The binding site on the TubC N-terminal docking domain-containing protein from Pseudomonadota posed a mixed chemical problem. Its strands and helices exposed hydrophobic side chains close to charges of both signs, so a binder had to cover oily surface while accommodating polar neighbours. All structures and binding effects described here were computed, not measured.

Target sequence: MNAIEIIKELRGQNFTVKADGDYLELSPPEKITDELINRLKKHKPAIIAELKREERRNKVLAILADNPSTSRAIIADVDSDPDNVILTIAIRDQYSFEMTIPKAKYDAFILLELIEKGSLQ

Starting minibinder, 81 residues: NLLYSKEEIIEFLGNLIDFDDYENEEEDVEIPDEVFEKFVKKNYDEDEYTSEQVAEIFLEFIDFIAELLKKKGFKPIRLNQ

Backbone model:
């Protein structure tokens, strides 16, 4: 069972699941069983990564929702992956996706221009 | 004003290693090198570029990817407004 399936199952059982850094937050605590804890520990890094992906997607979609004249939104995550910058892109009424750039090769000046132009055009 | 060569643009675009479509993929979608090369060839009409021009080229690249996904039949996003 993969991280996406686990998150979907938990939400179907009315859990709230959040990532806070390397922390996995699950509520309400009274519904948590030992079996669930053991299963989550086994998949914790993958679950946190997927929740962070979801948060980044929600951010770019919120930018589009809050700025109706904007055709694209782009954000950069320089913190979640020690080796890569993660670009999250949403194109209004089309697609949302991520791309990664190795930190050894990214250009901060171009990246800032991309975020500005992509989020305000 | 910082200026970029064609080679620097090609390297920047070539460093986009992974592609992950949130709506349609259980696994990453890879962009073949030949697709990238065809796109970059379109932008080889000048010797030097500003960061603003490079950003515009990258936005065109993003739009090109979206068109590719549309041709592949990928499901588009839906905004709740």
């Amino acid at each position: 069972m993969n991280a996406i399936e686990i998150i979907k199952e938990l939400r179907g059982q009315n859990f709230t699941v959040k990532a806070d850094g390397d922390y996995l937050e699950l509520s309400p605590p009274e519904k948590i069983t030992d079996e669930l804890i053991n299963r989550l520990k086994k998949h914790k890094p993958a679950i946190i990564a997927e929740l962070k992906r979801e948060e980044r997607r929600n951010k770019v979609l919120a930018i589009l929702a809050d700025n109706p004249s904007t055709s694209r939104a782009i954000i950069a995550d320089v913190d979640s992956d020690p080796d890569n910058v993660i670009l999250t892109i949403a194109i209004r009424d089309q697609y949302s996706f991520e791309m990664t750039i190795p930190k050894a090769k990214y250009d901060a000046f171009i990246l800032l221009e991309l975020i500005e132009k992509g989020s305000l055009q | 004003n910082l200026l970029y060569s064609k080679e620097e643009i090609i390297e920047f675009l070539g460093n986009l290693i992974d592609f992950d479509d949130y709506e349609n993929e259980e696994e990453d979608v890879e962009i073949p090198d030949e697709v990238f090369e065809k796109f970059v060839k379109k932008n080889y009409d000048e010797d030097e570029y500003t960061s603003e021009q490079v950003a515009e080229i990258f936005l065109e690249f993003i739009d090109f990817i979206a068109e590719l996904l549309k041709k592949k039949g990928f499901k588009p996003i839906r905004l709740n407004q």

The binder's third helix lay across target Met99, Phe97, Ile110 and Leu114, while its tail ran past target Tyr95 towards Leu61 and Leu64. Each step made substitutions in the best binder so far, called the reference.

## Step 1: Asp20 and Lys75

Changing aspartate 20 to glutamate and lysine 75 to tryptophan made the modelled interface deteriorate. Glu20 kept the loop's salt bridge to target Arg53 and remained near the like-charged Glu98. Lys75 had grazed target Tyr95, whereas the tryptophan found no steady partner. Binder Leu69 also lost its packing on Tyr95, and Phe74 its backbone hydrogen bond there. A disturbed tail may explain the result, but neither substitution was isolated. The starting design remained the reference.

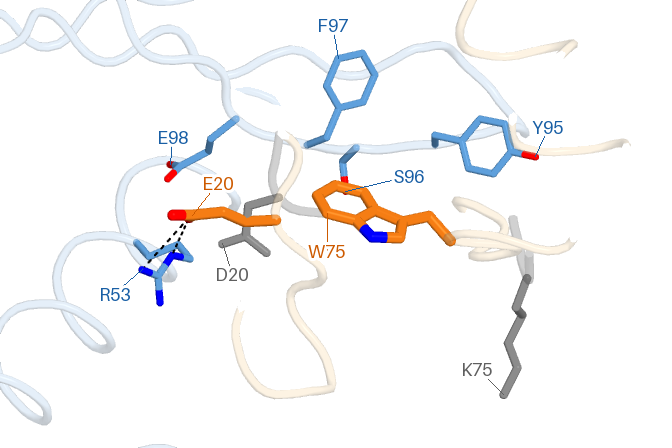
Aspartate 20 to glutamate and lysine 75 to tryptophan near target Arg53, Tyr95 and Glu98, with old side chains gray, new ones orange and target residues blue. Only one of the repeated predictions is pictured each time, with dashes for its possible hydrogen bonds; the text counts only contacts that most of the models share.

## Step 2: Asp33

With aspartate 33 to phenylalanine, the modelled interface improved. The aspartate, in the second helix, had made no steady target contact, but the ring packed against target Ile101, Pro102 and Lys105. Covering this largely nonpolar patch probably supplied the gain. The pose also shifted: binder Val29 paired its backbone with target Glu98 and Asp28 formed a salt bridge to Arg57, while Phe12 and Tyr22 lost their packing. This design became the reference.

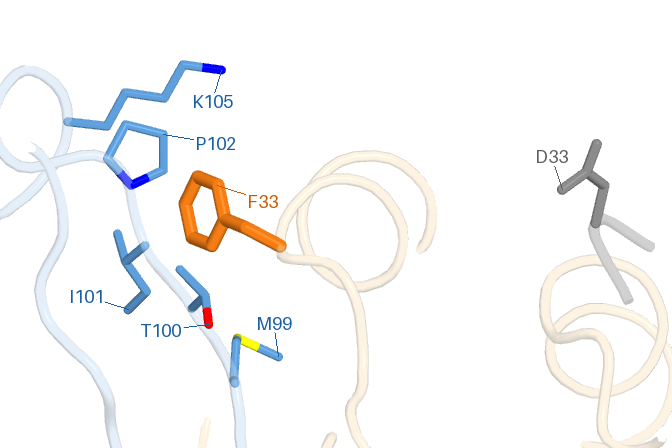
Aspartate 33 to phenylalanine beside target Ile101, Pro102 and Lys105, with the old binder laid onto the new pose.

## Step 3: Asp28 and Leu79

Aspartate 28 to alanine, together with leucine 79 to tyrosine, left the modelled interface essentially unchanged. Ala28 touched target Arg53, giving up both the salt bridge to Arg57 and the unfavourable proximity to Glu98. In the tail, Tyr79 exchanged packing on target Leu61 and Leu64 for a hydrogen bond to the backbone of Asp93. Gains and losses may have cancelled, and neither substitution was kept.

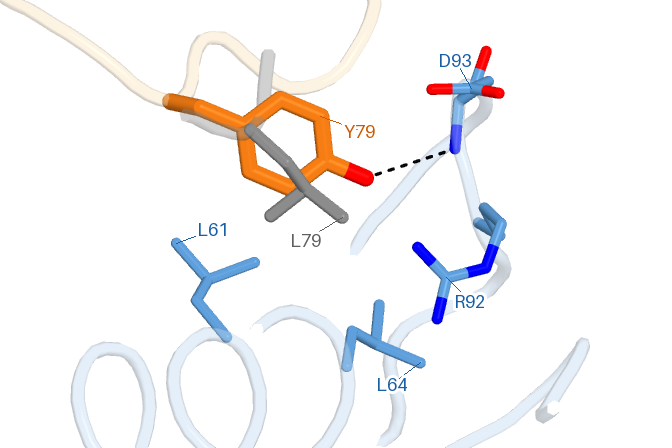
Leucine 79 to tyrosine among target Leu61, Leu64, Arg92 and Asp93.

## Step 4: Pro76

The modelled interface deteriorated sharply on changing proline 76 to valine. This tail residue moved its contact from target Gln94 to Tyr95, and in the third helix, Phe61 and Ile62 lost their packing on target Met99 and Ile91. Proline restricts the backbone, so it may have held the tail in a shape that helped seat the helix. The proline stayed.

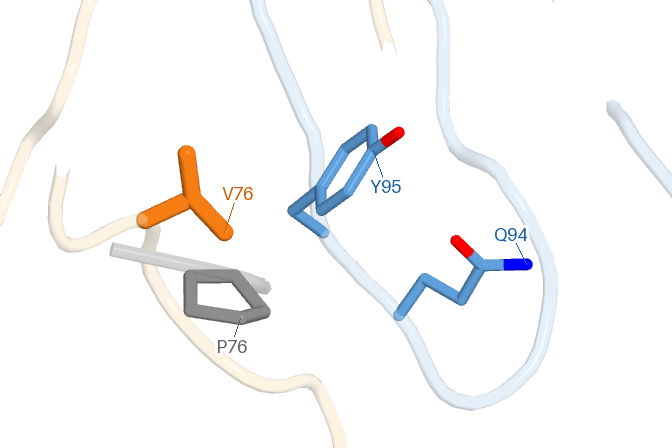
Proline 76 to valine beside target Gln94 and Tyr95, with the old binder laid onto the new pose.

## Step 5: Ala55

Alanine 55 to lysine made no appreciable difference to the modelled interface. From the third helix, the alanine had touched target Glu113, Leu114 and Lys117. The lysine kept the Leu114 contact but brought its positive charge near Lys117. Binder Ile31 gained a backbone hydrogen bond to target Thr100 while losing its packing on Met99. The flexible lysine seemed to be tolerated without benefit, and the reference stood.

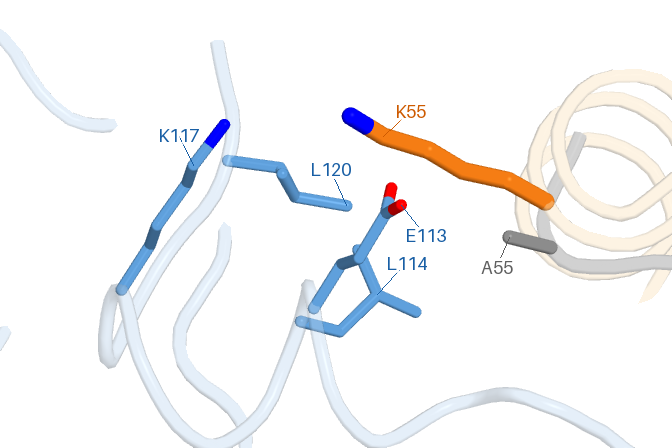
Alanine 55 to lysine near target Glu113, Leu114 and Lys117.

## Step 6: Asn24

After asparagine 24 to valine, the modelled interface was much as before. This loop asparagine had only brushed target Ile4, and the valine made no steady contact. A hydrophobic side chain presumably had little to offer with no surface to cover, and it was not retained.

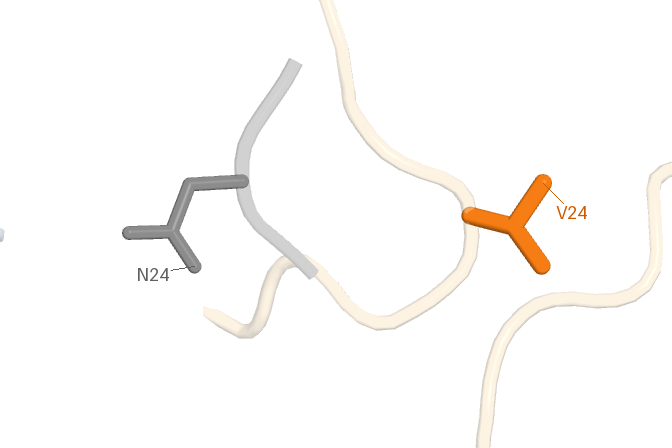
Asparagine 24 to valine, with the old binder laid onto the new pose and no target residue close enough to draw.

## Step 7: Ala66

Replacing alanine 66 with glycine caused the modelled interface to deteriorate. Both residues made only slight contact with target Ile91, Gln94 and Tyr95, although binder Leu59 lost its packing on target Leu114. The local contacts explained little. Glycine's poor helix propensity may have loosened the third helix, and the alanine was kept.

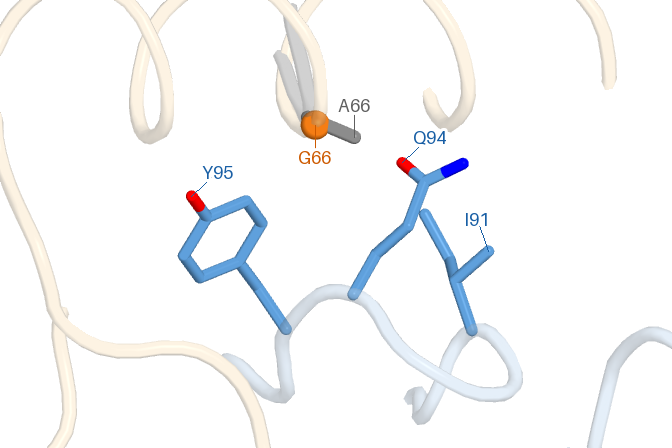
Alanine 66 to glycine near target Ile91, Gln94 and Tyr95.

## Step 8: Asp28

The modelled interface held level with aspartate 28 to tyrosine. The ring lay against target Arg53 and Arg57, replacing the salt bridge to Arg57 and removing the negative charge near Glu98. Arginine offers a flat head group and a hydrocarbon stem, so packing against it plausibly compensated for the lost charge pair. The reference did not change.

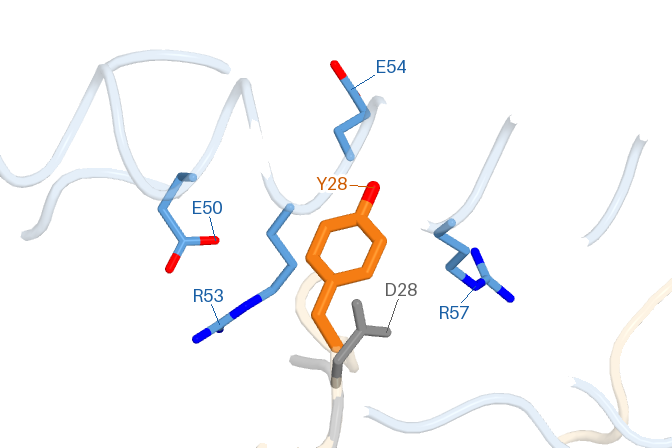
Aspartate 28 to tyrosine beside target Arg53, Glu54 and Arg57.

## Step 9: Glu52 and Ile65

When glutamate 52 to isoleucine was combined with isoleucine 65 to glutamine, the modelled interface deteriorated severely. Position 52, early in the third helix, switched its packing from target Lys117 to Glu113, and binder Ala55 also lost touch with Lys117. Gln65 still met target Phe97, but now placed a polar amide against the aromatic ring. Burying that amide may have been costly, though the pairing left the cause uncertain. Both were discarded.

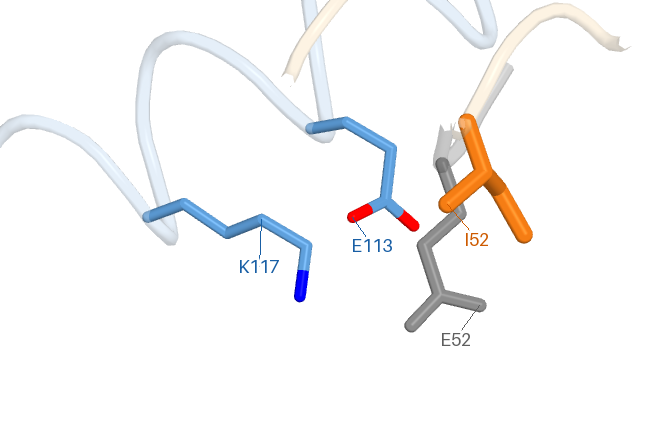
Glutamate 52 to isoleucine near target Glu113 and Lys117.

## Step 10: Phe61

Phenylalanine 61 to arginine brought a large deterioration in the modelled interface. The ring had packed on target Met99, whereas the arginine made no steady contact. Along the same helix, binder Ser51, Val54 and Ala55 lost their contacts with target Phe109, Ile110 and Glu113, respectively. New contacts with target Tyr106 and Thr100 did not compensate. A charged side chain apparently could not fill this hydrophobic position, and Phe61 remained.

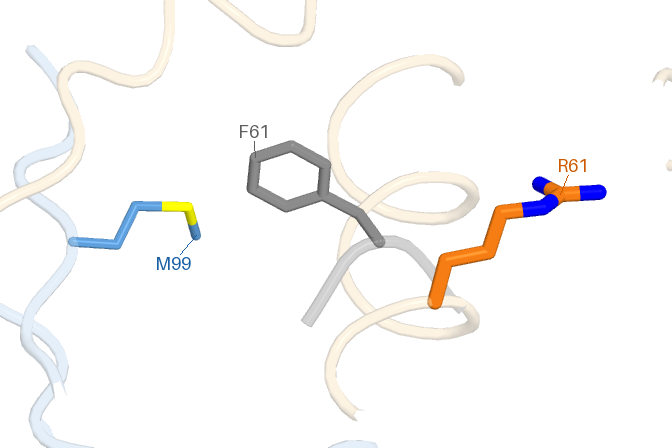
Phenylalanine 61 to arginine beside target Met99.

## Step 11: Glu26

Reversing a loop charge, glutamate 26 to lysine, had little effect on the modelled interface. The salt bridge to target Lys8 disappeared, and the new lysine sat near the like-charged Arg53. Both changes looked unfavourable, but water may have screened these charges enough that they mattered little. The substitution was not adopted.

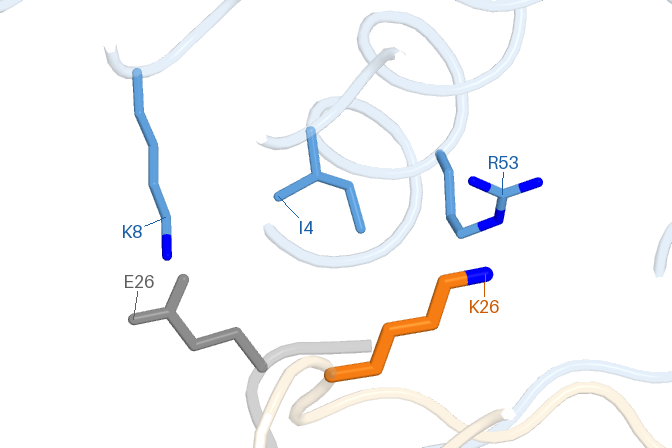
Glutamate 26 to lysine near target Ile4, Lys8 and Arg53.

## Step 12: Asp28 and Glu30

Aspartate 28 to isoleucine and glutamate 30 to isoleucine together improved the modelled interface. Ile28 traded the salt bridge to target Arg57 for packing on Arg53, Arg57 and Glu98. In the binder's short strand, Glu30 had barely reached target Glu98 and Thr100, whereas Ile30 packed on Arg53. Binder Ile31 also gained a backbone hydrogen bond to Thr100.

The pair removed two acids near Glu98 and introduced beta-branched side chains, which favour an extended backbone. Acid removal at 28 had brought no gain in steps 3 and 8, suggesting that isoleucine's shape or the change at 30 mattered. Both substitutions entered the reference.

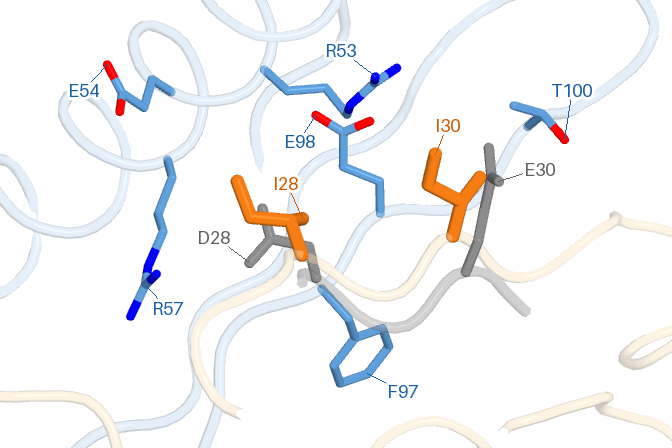
Aspartate 28 to isoleucine and glutamate 30 to isoleucine beside target Arg53, Arg57, Glu98 and Thr100.

## Step 13: Ile65

Shortening isoleucine 65 to alanine left the modelled interface about level. The alanine still reached target Phe97, and binder Ile31 gained contact with that ring, although Ile62 lost its packing on target Ile91. Bulk at this helix position therefore seemed dispensable, consistent with polarity being a possible problem in step 9. The reference kept isoleucine.

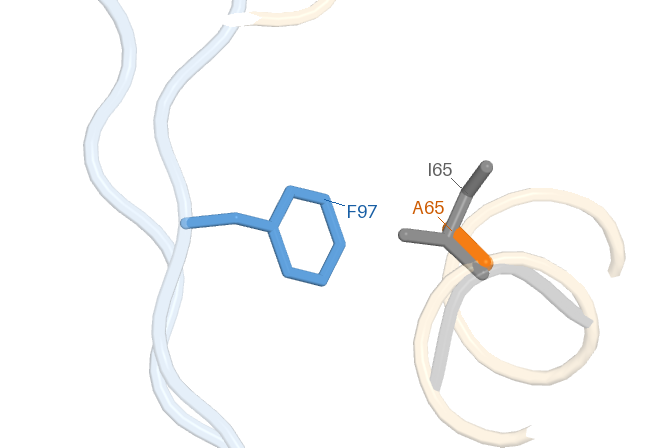
Isoleucine 65 to alanine against target Phe97.

## Step 14: Ile30 and Glu52

No clear change in the modelled interface followed isoleucine 30 to threonine with glutamate 52 to lysine. Thr30 packed on target Glu98 instead of Arg53. Lys52 only skimmed target Glu113 and Lys117, losing the salt bridge to Lys117 but also the repulsion from Glu113. Those effects may have offset each other, while threonine preserved the strand's beta branching. Neither was carried forward.

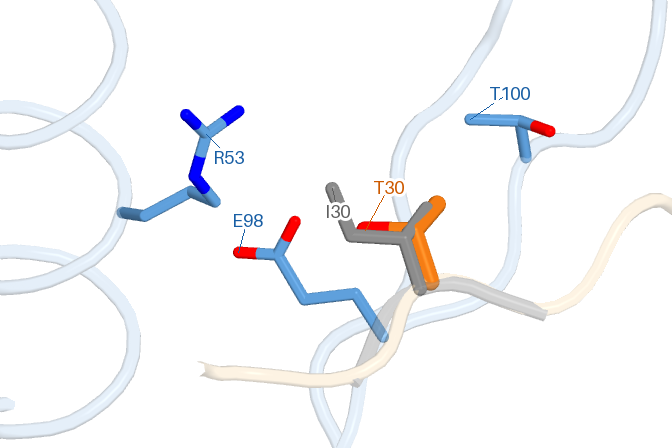
Isoleucine 30 to threonine near target Arg53, Glu98 and Thr100.

## Step 15: Lys70

With lysine 70 to tyrosine, the modelled interface neither improved nor deteriorated appreciably. Both side chains packed on target Tyr95 from late in the third helix, and binder Phe58 picked up a contact with target Ile89. The lysine's hydrocarbon stem apparently served as well as a ring, and it stayed.

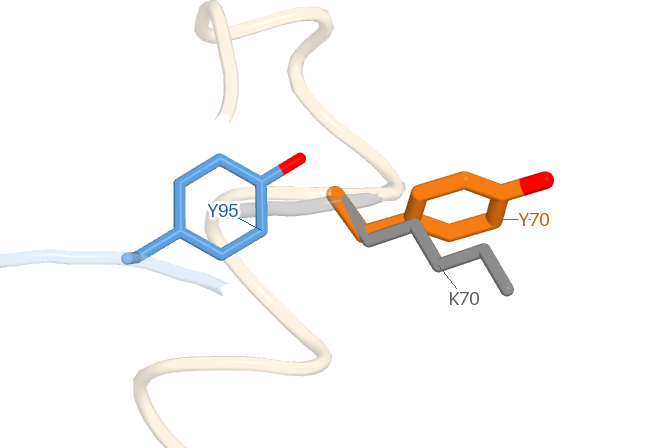
Lysine 70 to tyrosine beside target Tyr95.

## Step 16: Phe74

Phenylalanine 74 to aspartate made the modelled interface deteriorate greatly. In the loop after the third helix, Phe74 had both packed on target Tyr95 and hydrogen-bonded to it through the backbone. The aspartate kept neither interaction, and binder Ser51 and Ile62 lost their packing on target Ile110 and Ile91. The ring probably anchored this loop in a way that a small, strongly hydrated acid could not. The reference was retained.

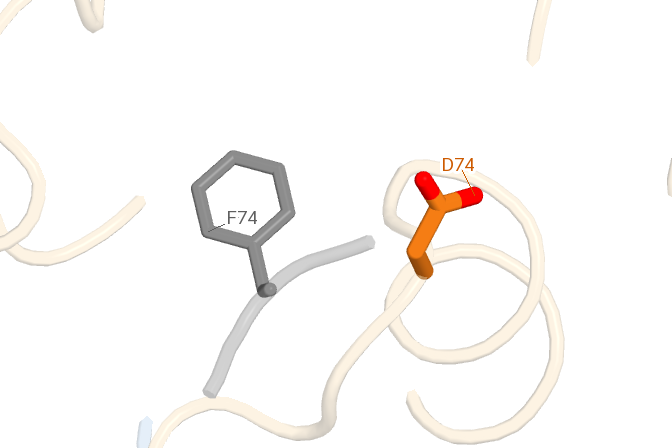
Phenylalanine 74 to aspartate, with the old binder laid onto the new pose and no target residue close enough to draw.

## Step 17: Phe33 and Phe74

The modelled interface deteriorated drastically under phenylalanine 33 to glutamate plus phenylalanine 74 to aspartate. The binder could no longer be placed with confidence, so no new contacts could be assigned. The two rings had covered separate patches, target Ile101, Pro102 and Lys105 for Phe33 and Tyr95 for Phe74. Losing both plausibly left too little to fix the pose, although Asp74 alone had already been very damaging. The variant was dropped.

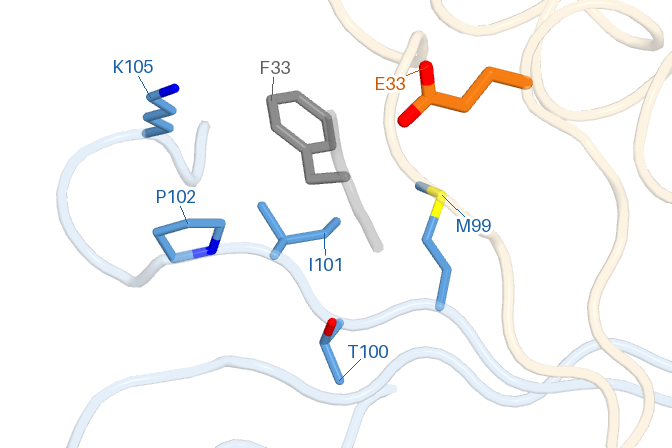
Phenylalanine 33 to glutamate near target Ile101, Pro102 and Lys105, with the variant laid onto the earlier design's pose.

## Step 18: Ala66 and Leu79

Alanine 66 to arginine, paired with leucine 79 to valine, led the modelled interface to deteriorate. Arg66 packed on target Ile91, Gln94 and Tyr95, which the alanine had only grazed, and hydrogen-bonded to Gln94. Val79 kept target Leu64 but exchanged Leu61 for Ala65. Binder Glu56 and Leu59 lost their packing on target Lys117 and Arg72. The bulky arginine may have nudged the helix, or the shorter valine may have weakened the tail's hold. Neither was kept.

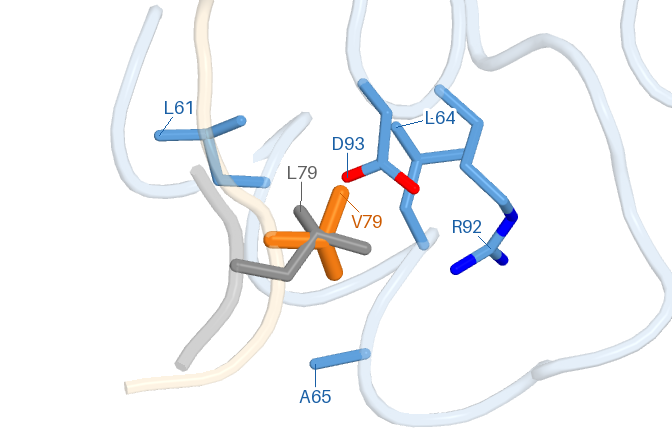
Leucine 79 to valine near target Leu61, Leu64 and Ala65.

## The resulting design

The best design was the reference from step 12, carrying Ile28, Ile30 and Phe33. Its modelled interface was confidently placed and greatly improved over the start.

Final sequence: NLLYSKEEIIEFLGNLIDFDDYENEEEIVIIPFEVFEKFVKKNYDEDEYTSEQVAEIFLEFIDFIAELLKKKGFKPIRLNQ

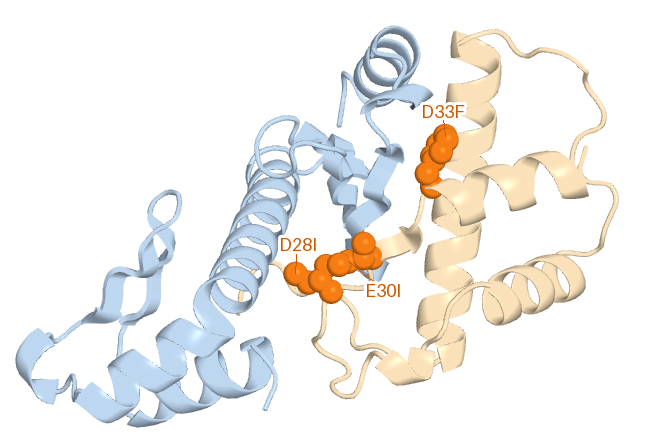
The whole final complex, with the target pale blue, the binder pale orange and side chains that differ from the start as orange spheres.

## What the target asked of a binder

The predictions favoured aromatic side chains at three binder positions: 33 against target Ile101 and Pro102, 61 against Met99, and 74 against Tyr95. Binder Phe58, Leu59, Ile62 and Leu69 extended the hydrophobic face, and Ile77 held the tail, though these were never varied. Binder residues 29, 31 and 33 paired their backbones with target Glu98 and Thr100, and isoleucines at 28 and 30 were jointly preferred to acids, packing on the neighbouring arginines.

The models also favoured keeping binder Pro76 and Ala66, while position 65 accepted either a large or a small nonpolar residue. The salt bridges from 26, 28 and 52 appeared negotiable, and substitutions at 24, 55 and 70 brought no gain. The clearest things to avoid, by these predictions, were charges in place of the aromatic anchors, glycine within the third helix and loss of the tail's proline.